The target is YtcD, a putative bacterial helix-turn-helix transcriptional regulator: MRPSREMEGYPHAEVYECLTDILKCKWTLEILDAISRGICRPGQLGRALPGLTPKVLQERVRKLERYGILQRIAYPTIPPHVEYRFTPRGERLAELLQTIRQFAEQWDKQNADSGTDHL

The starting binder is a nanobody, numbered sequentially along its chain: QVQLQESGGGLVQAGGSLRLSCAASGGTSLINIMAWFRQAPGKAREFAAGITVRSGKTDYEDSVKGRFTISRDNAKNTMYLQMNSLKPEDTAVYYCAANTGFLRVSITKEKEYDYWGKGTQVTVSS

Backbone model:
């Protein structure tokens, strides 16, 4: 994956492009969360995330595959089925997202404790 | 996929102590929160204690606060529940549970936990 023109010359530009895509695009974070929780088949993902279309799902997972975050596994069952799993890189990313969740909790708690952030 | 196995249950007299263990295996790097739930005879399964893996933040159901202590050994991927001053009303099947998500996570809500152990019986006699 090649970084955008805006990120040209910055260290680690590809990983920042990846994070931007994950945080900016609708559904991407929710798809990753569902996969982290064991919901990894396309049909299951569609049912777990009402409003997610098969086209949008495909676009998001293909991008995540290109970044090396997800891998697609086809099982030779009858009927055949596909699962999306985290790669090792994807697992490290999921751990980072959990840390971001903890930061968000502290952010909300600090606001609630101060009582003044809503003025 | 995460597998959870409880141990340490048994029969104990009121006022006694037990230590429960929950060993986690499989995709343990993604575990966000671990918790103990309990189900008394004829009752719904309810939250008892929980721990956020990364922060170590704990939460307890009111009736066990001060008597139960939840802890975790990150190197062993094992959660513990030290139960002191046990009462007959603590009699229940105790379930280990784990959450592996990162959105909309509540430590006390049963529906937030994705993986469950088979449970271990704790019986407190009077």
């Amino acid at each position: 994956m090649r970084p955008s023109r805006e990120m040209e010359g910055y260290p680690h530009a590809e990983v920042y492009e990846c994070l931007t895509d994950i945080l900016k695009c609708k559904w991407t974070l929710e798809i990753l969360d569902a996969i982290s929780r064991g919901i990894c088949r396309p049909g299951q993902l569609g049912r777990a995330l009402p409003g997610l279309t098969p086209k949008v799902l495909q676009e998001r997972v293909r991008k995540l595959e290109r970044y090396g975050i997800l891998q697609r596994i086809a099982y030779p069952t009858i009927p055949p089925h596909v699962e999306y799993r985290f790669t090792p890189r994807g697992e490290r990313l999921a751990e980072l997202l959990q840390t971001i969740r903890q930061f968000a909790e502290q952010w909300d708690k600090q606001n609630a404790d101060s009582g003044t952030d809503h003025l | 996929q995460v597998q959870l196995q409880e141990s340490g249950g048994g029969l104990v007299q009121a006022g006694g102590s037990l230590r429960l263990s929950c060993a986690a295996s499989g995709g343990t790097s993604l575990i966000n929160i671990m918790a103990w739930f309990r189900q008394a005879p004829g009752k719904a399964r309810e939250f008892a204690a929980g721990i956020t893996v990364r922060s170590g933040k704990t939460d307890y159901e009111d009736s066990v606060k001060g008597r139960f202590t939840i802890s975790r050994d990150n190197a062993k991927n094992t959660m513990y529940l030290q139960m002191n001053s046990l009462k007959p009303e603590d009699t229940a099947v105790y379930y280990c549970a784990a959450n592996t998500g990162f959105l909309r996570v509540s430590i006390t809500k049963e529906k937030e936990y994705d993986y469950w152990g088979k449970g271990t019986q704790v019986t407190v006699s009077s």

The site is mostly helical, comprising target residues Leu29 to Arg37 and Glu91 to Glu105, plus Phe86 on a strand. The binder meets it with Leu30 and Asn32 from CDR1, Arg54 from CDR2, and Thr100, Phe102, Leu103, Glu112 and Asp114 from CDR3. Every structure and binding outcome here is a prediction from a modelled interface, not a measurement.

All mutations are in the binder. Each design is built on the running best, initially the starting nanobody, and compared with it.

## Design 1

The CDR3 mutation p.Gly101Asn is expected to reduce affinity sharply. The glycine lies close to target Asp33, Ser36, Arg37 and Gln98, while the asparagine variant cannot be placed with confidence. There may be too little room for a side chain, or the loop may need glycine's backbone freedom.

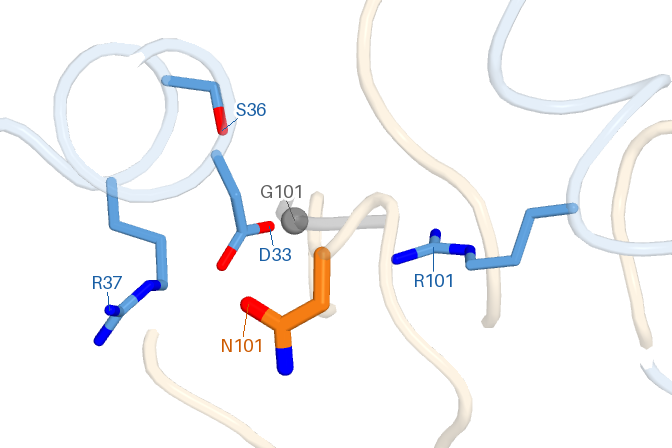
The p.Gly101Asn site near target Asp33, Ser36, Arg37 and Arg101, with the old residue gray, the new orange and target residues blue. In every panel, a dashed line is a polar contact in that particular model; some don't hold up in repeat predictions, and the text doesn't count them.

## Design 2

With p.Ser55Asp in CDR2 and p.Lys109Asp in CDR3, predicted affinity is essentially unchanged. Either residue at 55 only grazes target Gln102, and neither at 109 makes steady contact, which may explain why the added negative charge matters little. Binder Arg54 stops packing against target Glu95. The starting nanobody remains the running best.

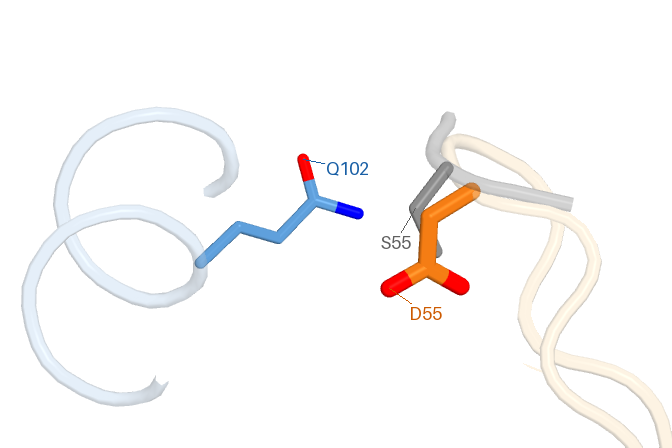
The p.Ser55Asp mutation beside target Gln102.

## Design 3

For p.Thr100Leu in CDR3, the predicted effect is negative. Threonine hydrogen bonds with target Ser36 through both its backbone and its side chain. Leucine is larger and lacks the hydroxyl, a plausible reason why the variant has no reliable pose.

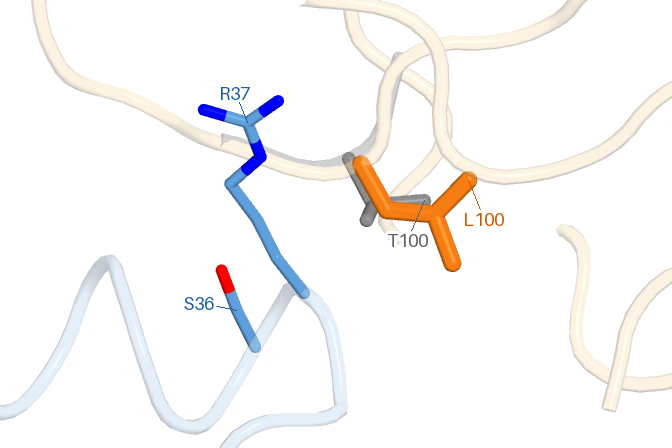
The p.Thr100Leu mutation near target Ser36 and Arg37.

## Design 4

Combining p.Ser29Thr in CDR1 with p.Thr100Asp and p.Glu112Asp in CDR3 makes the modelled interaction much weaker. Originally, binder Ser29 brushes target Glu91 and Glu95, binder Thr100 bonds to target Ser36, and binder Glu112 forms a salt bridge with target Arg37. The variant's placement is uncertain, and no single mutation can be blamed.

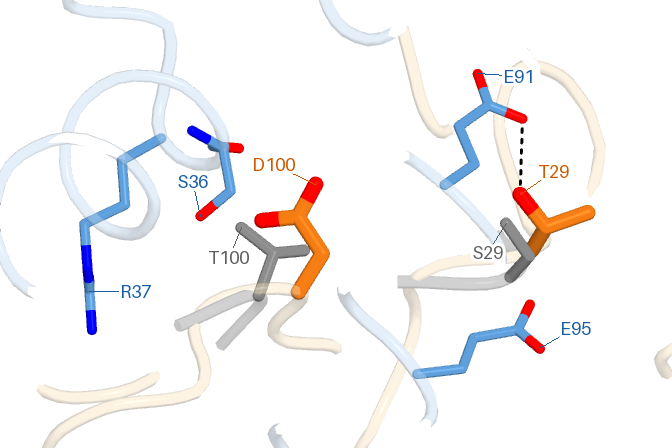
The p.Thr100Asp and p.Ser29Thr mutations with target Ser36, Arg37, Glu91 and Glu95.

## Design 5

Predicted affinity is lower with p.Asn32Ile in CDR1 plus p.Asn99Gln and p.Leu103Arg in CDR3. Binder Asn32 normally rests against target Gln98, binder Asn99 skims target Arg37, and binder Leu103 packs against target Leu29, Glu30 and Asp33. Arginine might pair with those acids but could disrupt leucine's nonpolar packing. No dependable pose emerges, and the three effects cannot be separated.

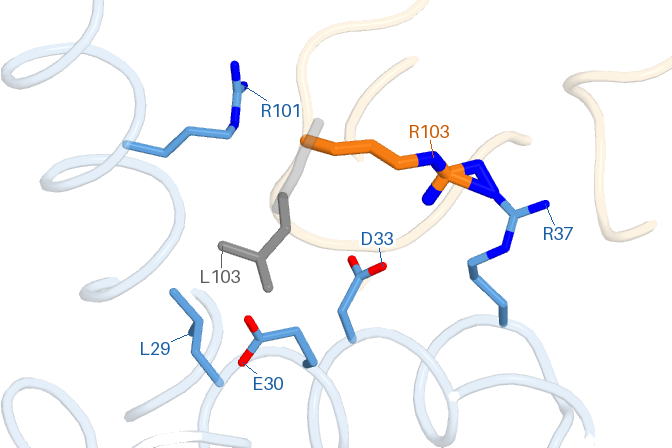
The p.Leu103Arg mutation among target Leu29, Glu30, Asp33, Arg37 and Arg101.

## Design 6

Together, p.Val105Tyr and p.Tyr115Arg in CDR3 are expected to reduce affinity greatly. The valine lies just within reach of target Arg101, and the original tyrosine of target Arg37 and Gly38. The variant has no convincing pose. Crowding at binder position 105 or repulsion between the new arginine and target Arg37 could contribute.

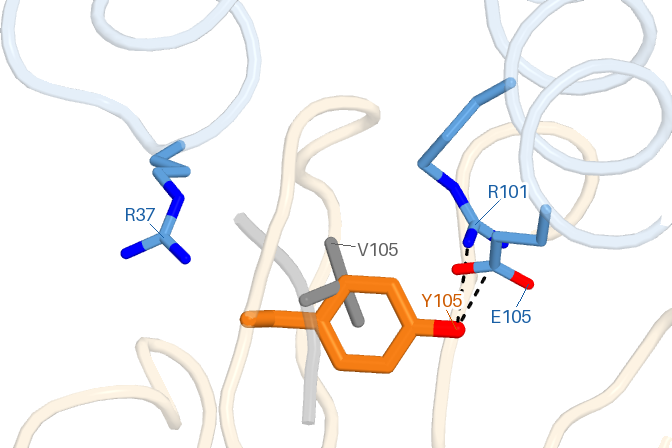
The p.Val105Tyr mutation near target Arg37, Arg101 and Glu105.

## Design 7

The pair p.Ile33Met in CDR1 and p.Ser55Asn in CDR2 leaves the modelled interaction about as strong as before. Neither residue at 33 engages the target steadily, and asparagine at 55, like serine, makes only glancing contact with target Gln102. Both positions appear peripheral, and the running best stays the same.

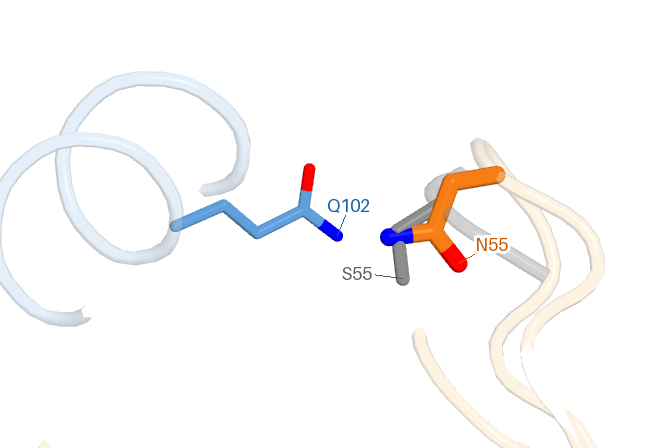
The p.Ser55Asn mutation beside target Gln102.

## Design 8

With p.Leu30Phe in CDR1, predicted affinity is far lower. Leucine packs against target Phe86 and Glu91 while its backbone hydrogen bonds to target Gln98. Phenylalanine is also hydrophobic, yet yields no trustworthy pose, suggesting that this patch selects for shape.

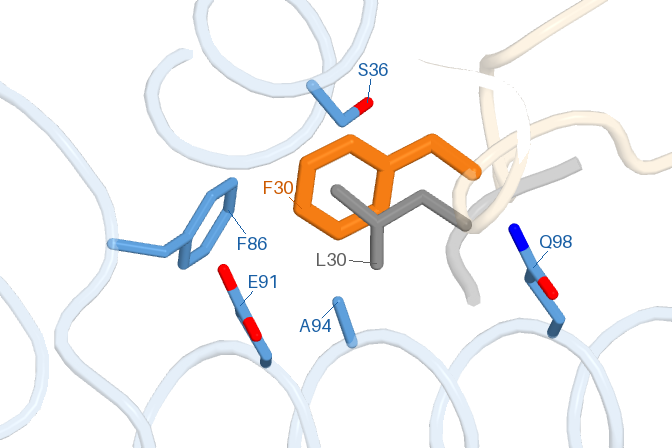
The p.Leu30Phe mutation with target Ser36, Phe86, Glu91, Ala94 and Gln98.

## Design 9

The predicted effect of p.Asn32His in CDR1 is negative. Asparagine fits against target Gln98, whereas the histidine variant cannot be positioned reliably. A ring may be too bulky here, even a polar one.

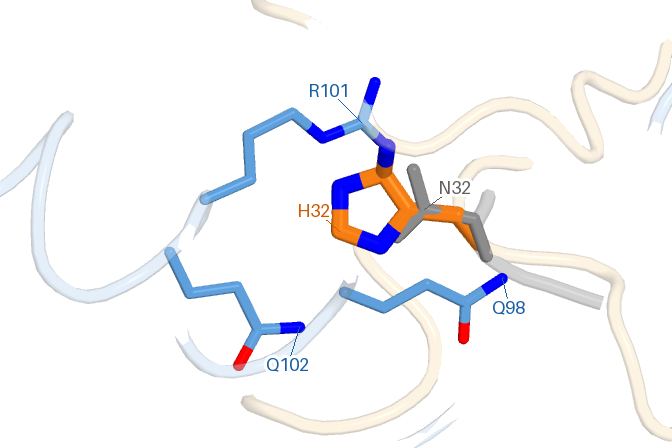
The p.Asn32His mutation near target Gln98, Arg101 and Gln102.

## Design 10

Under p.Asn32Gln, the modelled interaction gets weaker. Glutamine keeps the amide but adds a methylene, and the pose becomes uncertain. Asparagine's particular size and shape seem to suit the contact with target Gln98.

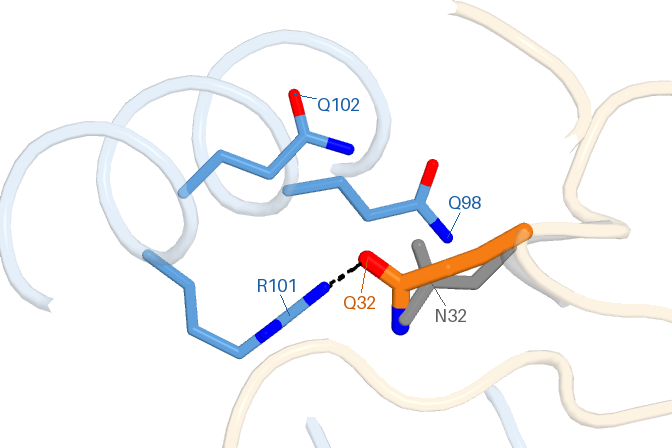
The p.Asn32Gln mutation near target Gln98, Arg101 and Gln102.

## Design 11

On its own, p.Glu112Asp in CDR3 is expected to enhance affinity, and it becomes the running best. The shorter acid keeps a backbone hydrogen bond to target Arg37 but loses the salt bridge. Elsewhere, binder Leu30 gains packing against target Ser36, and binder Arg54 loses packing against target Gln102. These contacts do not clearly explain the gain. The result does suggest that design 4 suffered from its other mutations or their combination.

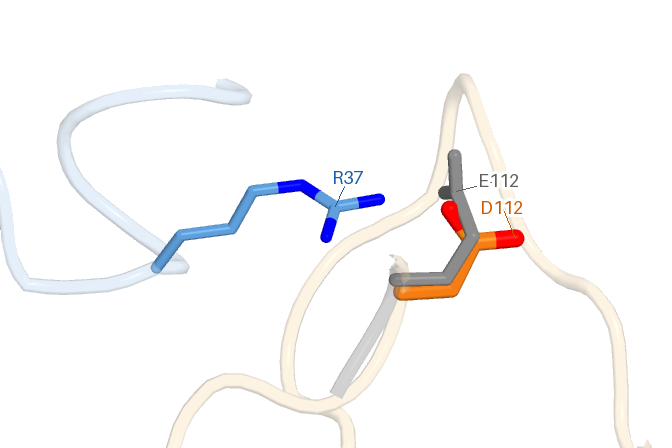
The p.Glu112Asp mutation beside target Arg37.

## Design 12

Introducing p.Asn32Ser in CDR1, p.Arg54Lys in CDR2 and p.Phe102Trp in CDR3 lowers predicted affinity. Serine retains little of the contact with target Gln98. Lysine trades arginine's hydrogen bond to target Thr99 for a salt bridge with target Glu95. Tryptophan keeps phenylalanine's packing against target Leu29, Leu32, Asp33, Leu97 and Gln98, and adds hydrogen bonds to target Ser36 and Arg101.

Binder Arg104 also gains a salt bridge to target Glu30, while binder Asp114 stops packing against target Arg37. New bonds evidently need not improve a design. Losing the asparagine may matter, as in designs 9 and 10, but it is not isolated here.

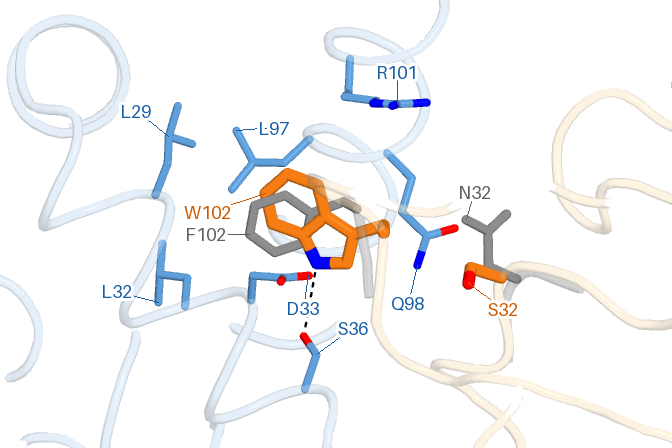
The p.Phe102Trp and p.Asn32Ser mutations with target Leu29, Leu32, Asp33, Ser36, Leu97, Gln98 and Arg101.

## Design 13

With p.Leu30Ile in CDR1 and p.Arg104Ala and p.Glu110Pro in CDR3, the modelled interaction gets far weaker. The leucine had packed against target Ser36, Phe86 and Glu91, the arginine's backbone had bonded to target Arg37, and the glutamate had no steady partner. No credible pose is found. Isoleucine's different branching, alanine's short reach or proline's backbone constraint could each be responsible.

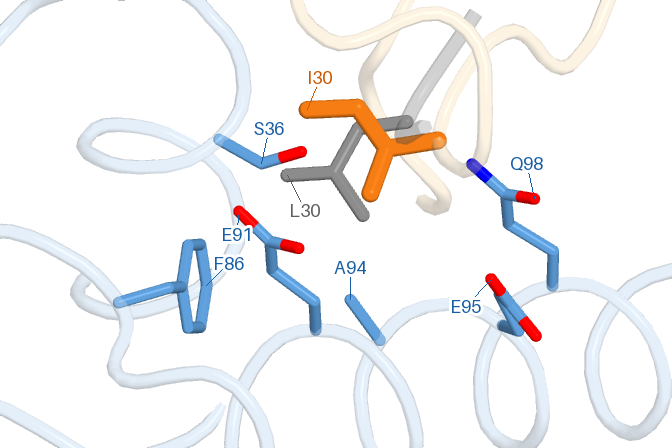
The p.Leu30Ile mutation with target Ser36, Phe86, Glu91, Ala94, Glu95 and Gln98.

## Design 14

For the CDR3 mutations p.Arg104Lys, p.Val105Ala and p.Asp114Asn, the predicted effect is positive, and all three join the running best. Lysine packs against target Arg37, although like charges remain close, and the backbone hydrogen bond at this position moves from target Arg37 to Asp33. Alanine packs against target Arg101, where valine only grazed target Arg37 and Glu105. Asparagine exchanges the salt bridge with target Arg37 for a hydrogen bond to its backbone.

Binder Leu30 also reaches target Ala94. The smaller side chains may let the loop settle closer, but the credit belongs to the set.

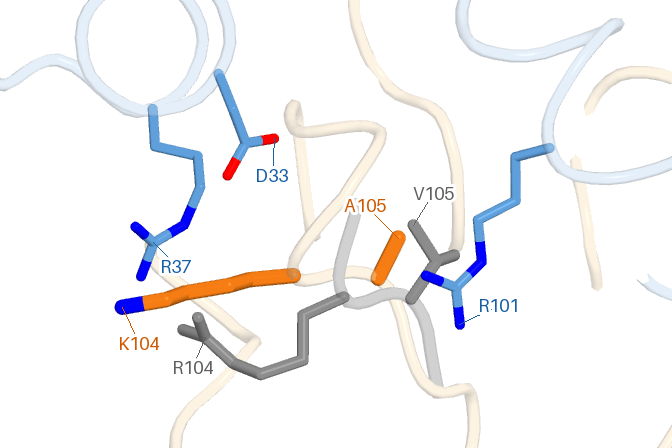
The p.Arg104Lys and p.Val105Ala mutations with target Asp33, Arg37 and Arg101.

## Design 15

Pairing p.Thr52Asn in CDR2 with p.Phe102Ser in CDR3 gives much lower predicted affinity. The threonine makes only faint contact with target Gln102, but the phenylalanine lies against target Leu29, Leu32, Asp33, Leu97 and Gln98. Small, polar serine is unlikely to fill that largely hydrophobic pocket, which could explain the lack of a reliable pose.

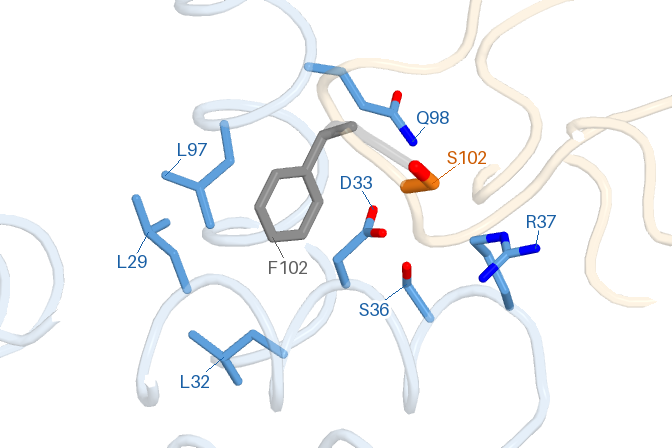
The p.Phe102Ser variant laid onto the earlier design's pose, with target Leu29, Leu32, Asp33, Ser36, Arg37, Leu97 and Gln98.

## Design 16

With p.Thr52Asn in CDR2 and p.Lys111Glu in CDR3, the modelled interaction gets stronger, and both enter the running best. Asparagine turns threonine's faint contact into a hydrogen bond with target Gln102, and the backbone of binder Gly101 gains one with target Gln98. Neither residue at 111 contacts the target steadily, so asparagine is the likelier contributor, though it is never tested alone. This also points to the serine as the problem in design 15.

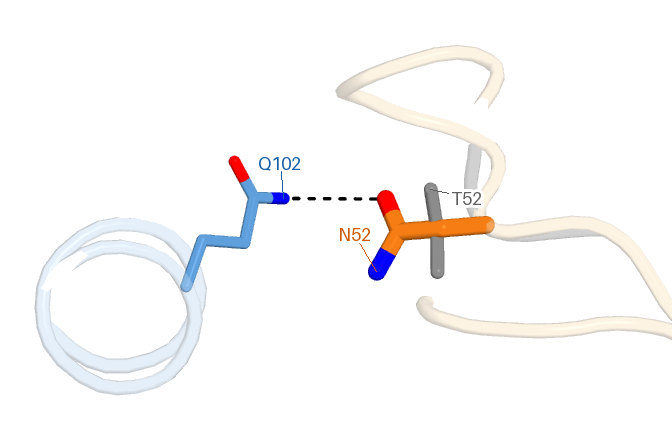
The p.Thr52Asn mutation beside target Gln102.

## What the predictions favor

The best design overall carries p.Thr52Asn, p.Arg104Lys, p.Val105Ala, p.Lys111Glu, p.Glu112Asp and p.Asp114Asn: QVQLQESGGGLVQAGGSLRLSCAASGGTSLINIMAWFRQAPGKAREFAAGINVRSGKTDYEDSVKGRFTISRDNAKNTMYLQMNSLKPEDTAVYYCAANTGFLKASITKEEDYNYWGKGTQVTVSS

Its predicted affinity is far higher than the starting nanobody's, and its interface is modelled with moderate confidence.

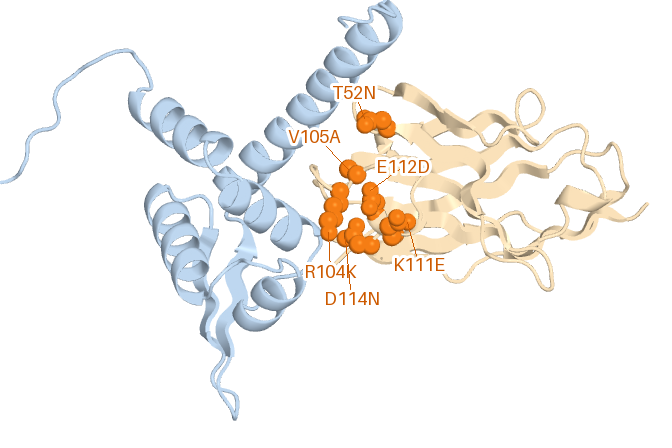
The whole final complex, with the target pale blue, the binder pale orange and side chains that differ from the start as orange spheres.

The predictions favor hydrophobic anchors of the right shape. Binder Phe102 fills the pocket lined by target Leu29, Leu32 and Leu97, with binder Leu103 alongside, and binder Leu30 covers target Phe86, Glu91 and Ala94.

Around these anchors, they favor compact residues: binder Thr100 bonding to target Ser36, binder Gly101 and Asn32 at target Gln98, and binder Asn52 at target Gln102. Binder Arg54 lies against target Glu95 and Gln98. The combination of binder Lys104, Ala105 and Asn114 suits the surface around target Arg37 and Arg101, while binder position 55 tolerates small polar alternatives.

The predictions argue against an aromatic ring at binder position 30, replacing binder Asn32, adding bulk at binder positions 100 or 101, and shrinking the anchor at 102. Salt bridges to target Arg37 appear dispensable: close packing and hydrogen bonds seem to matter more here than paired charges.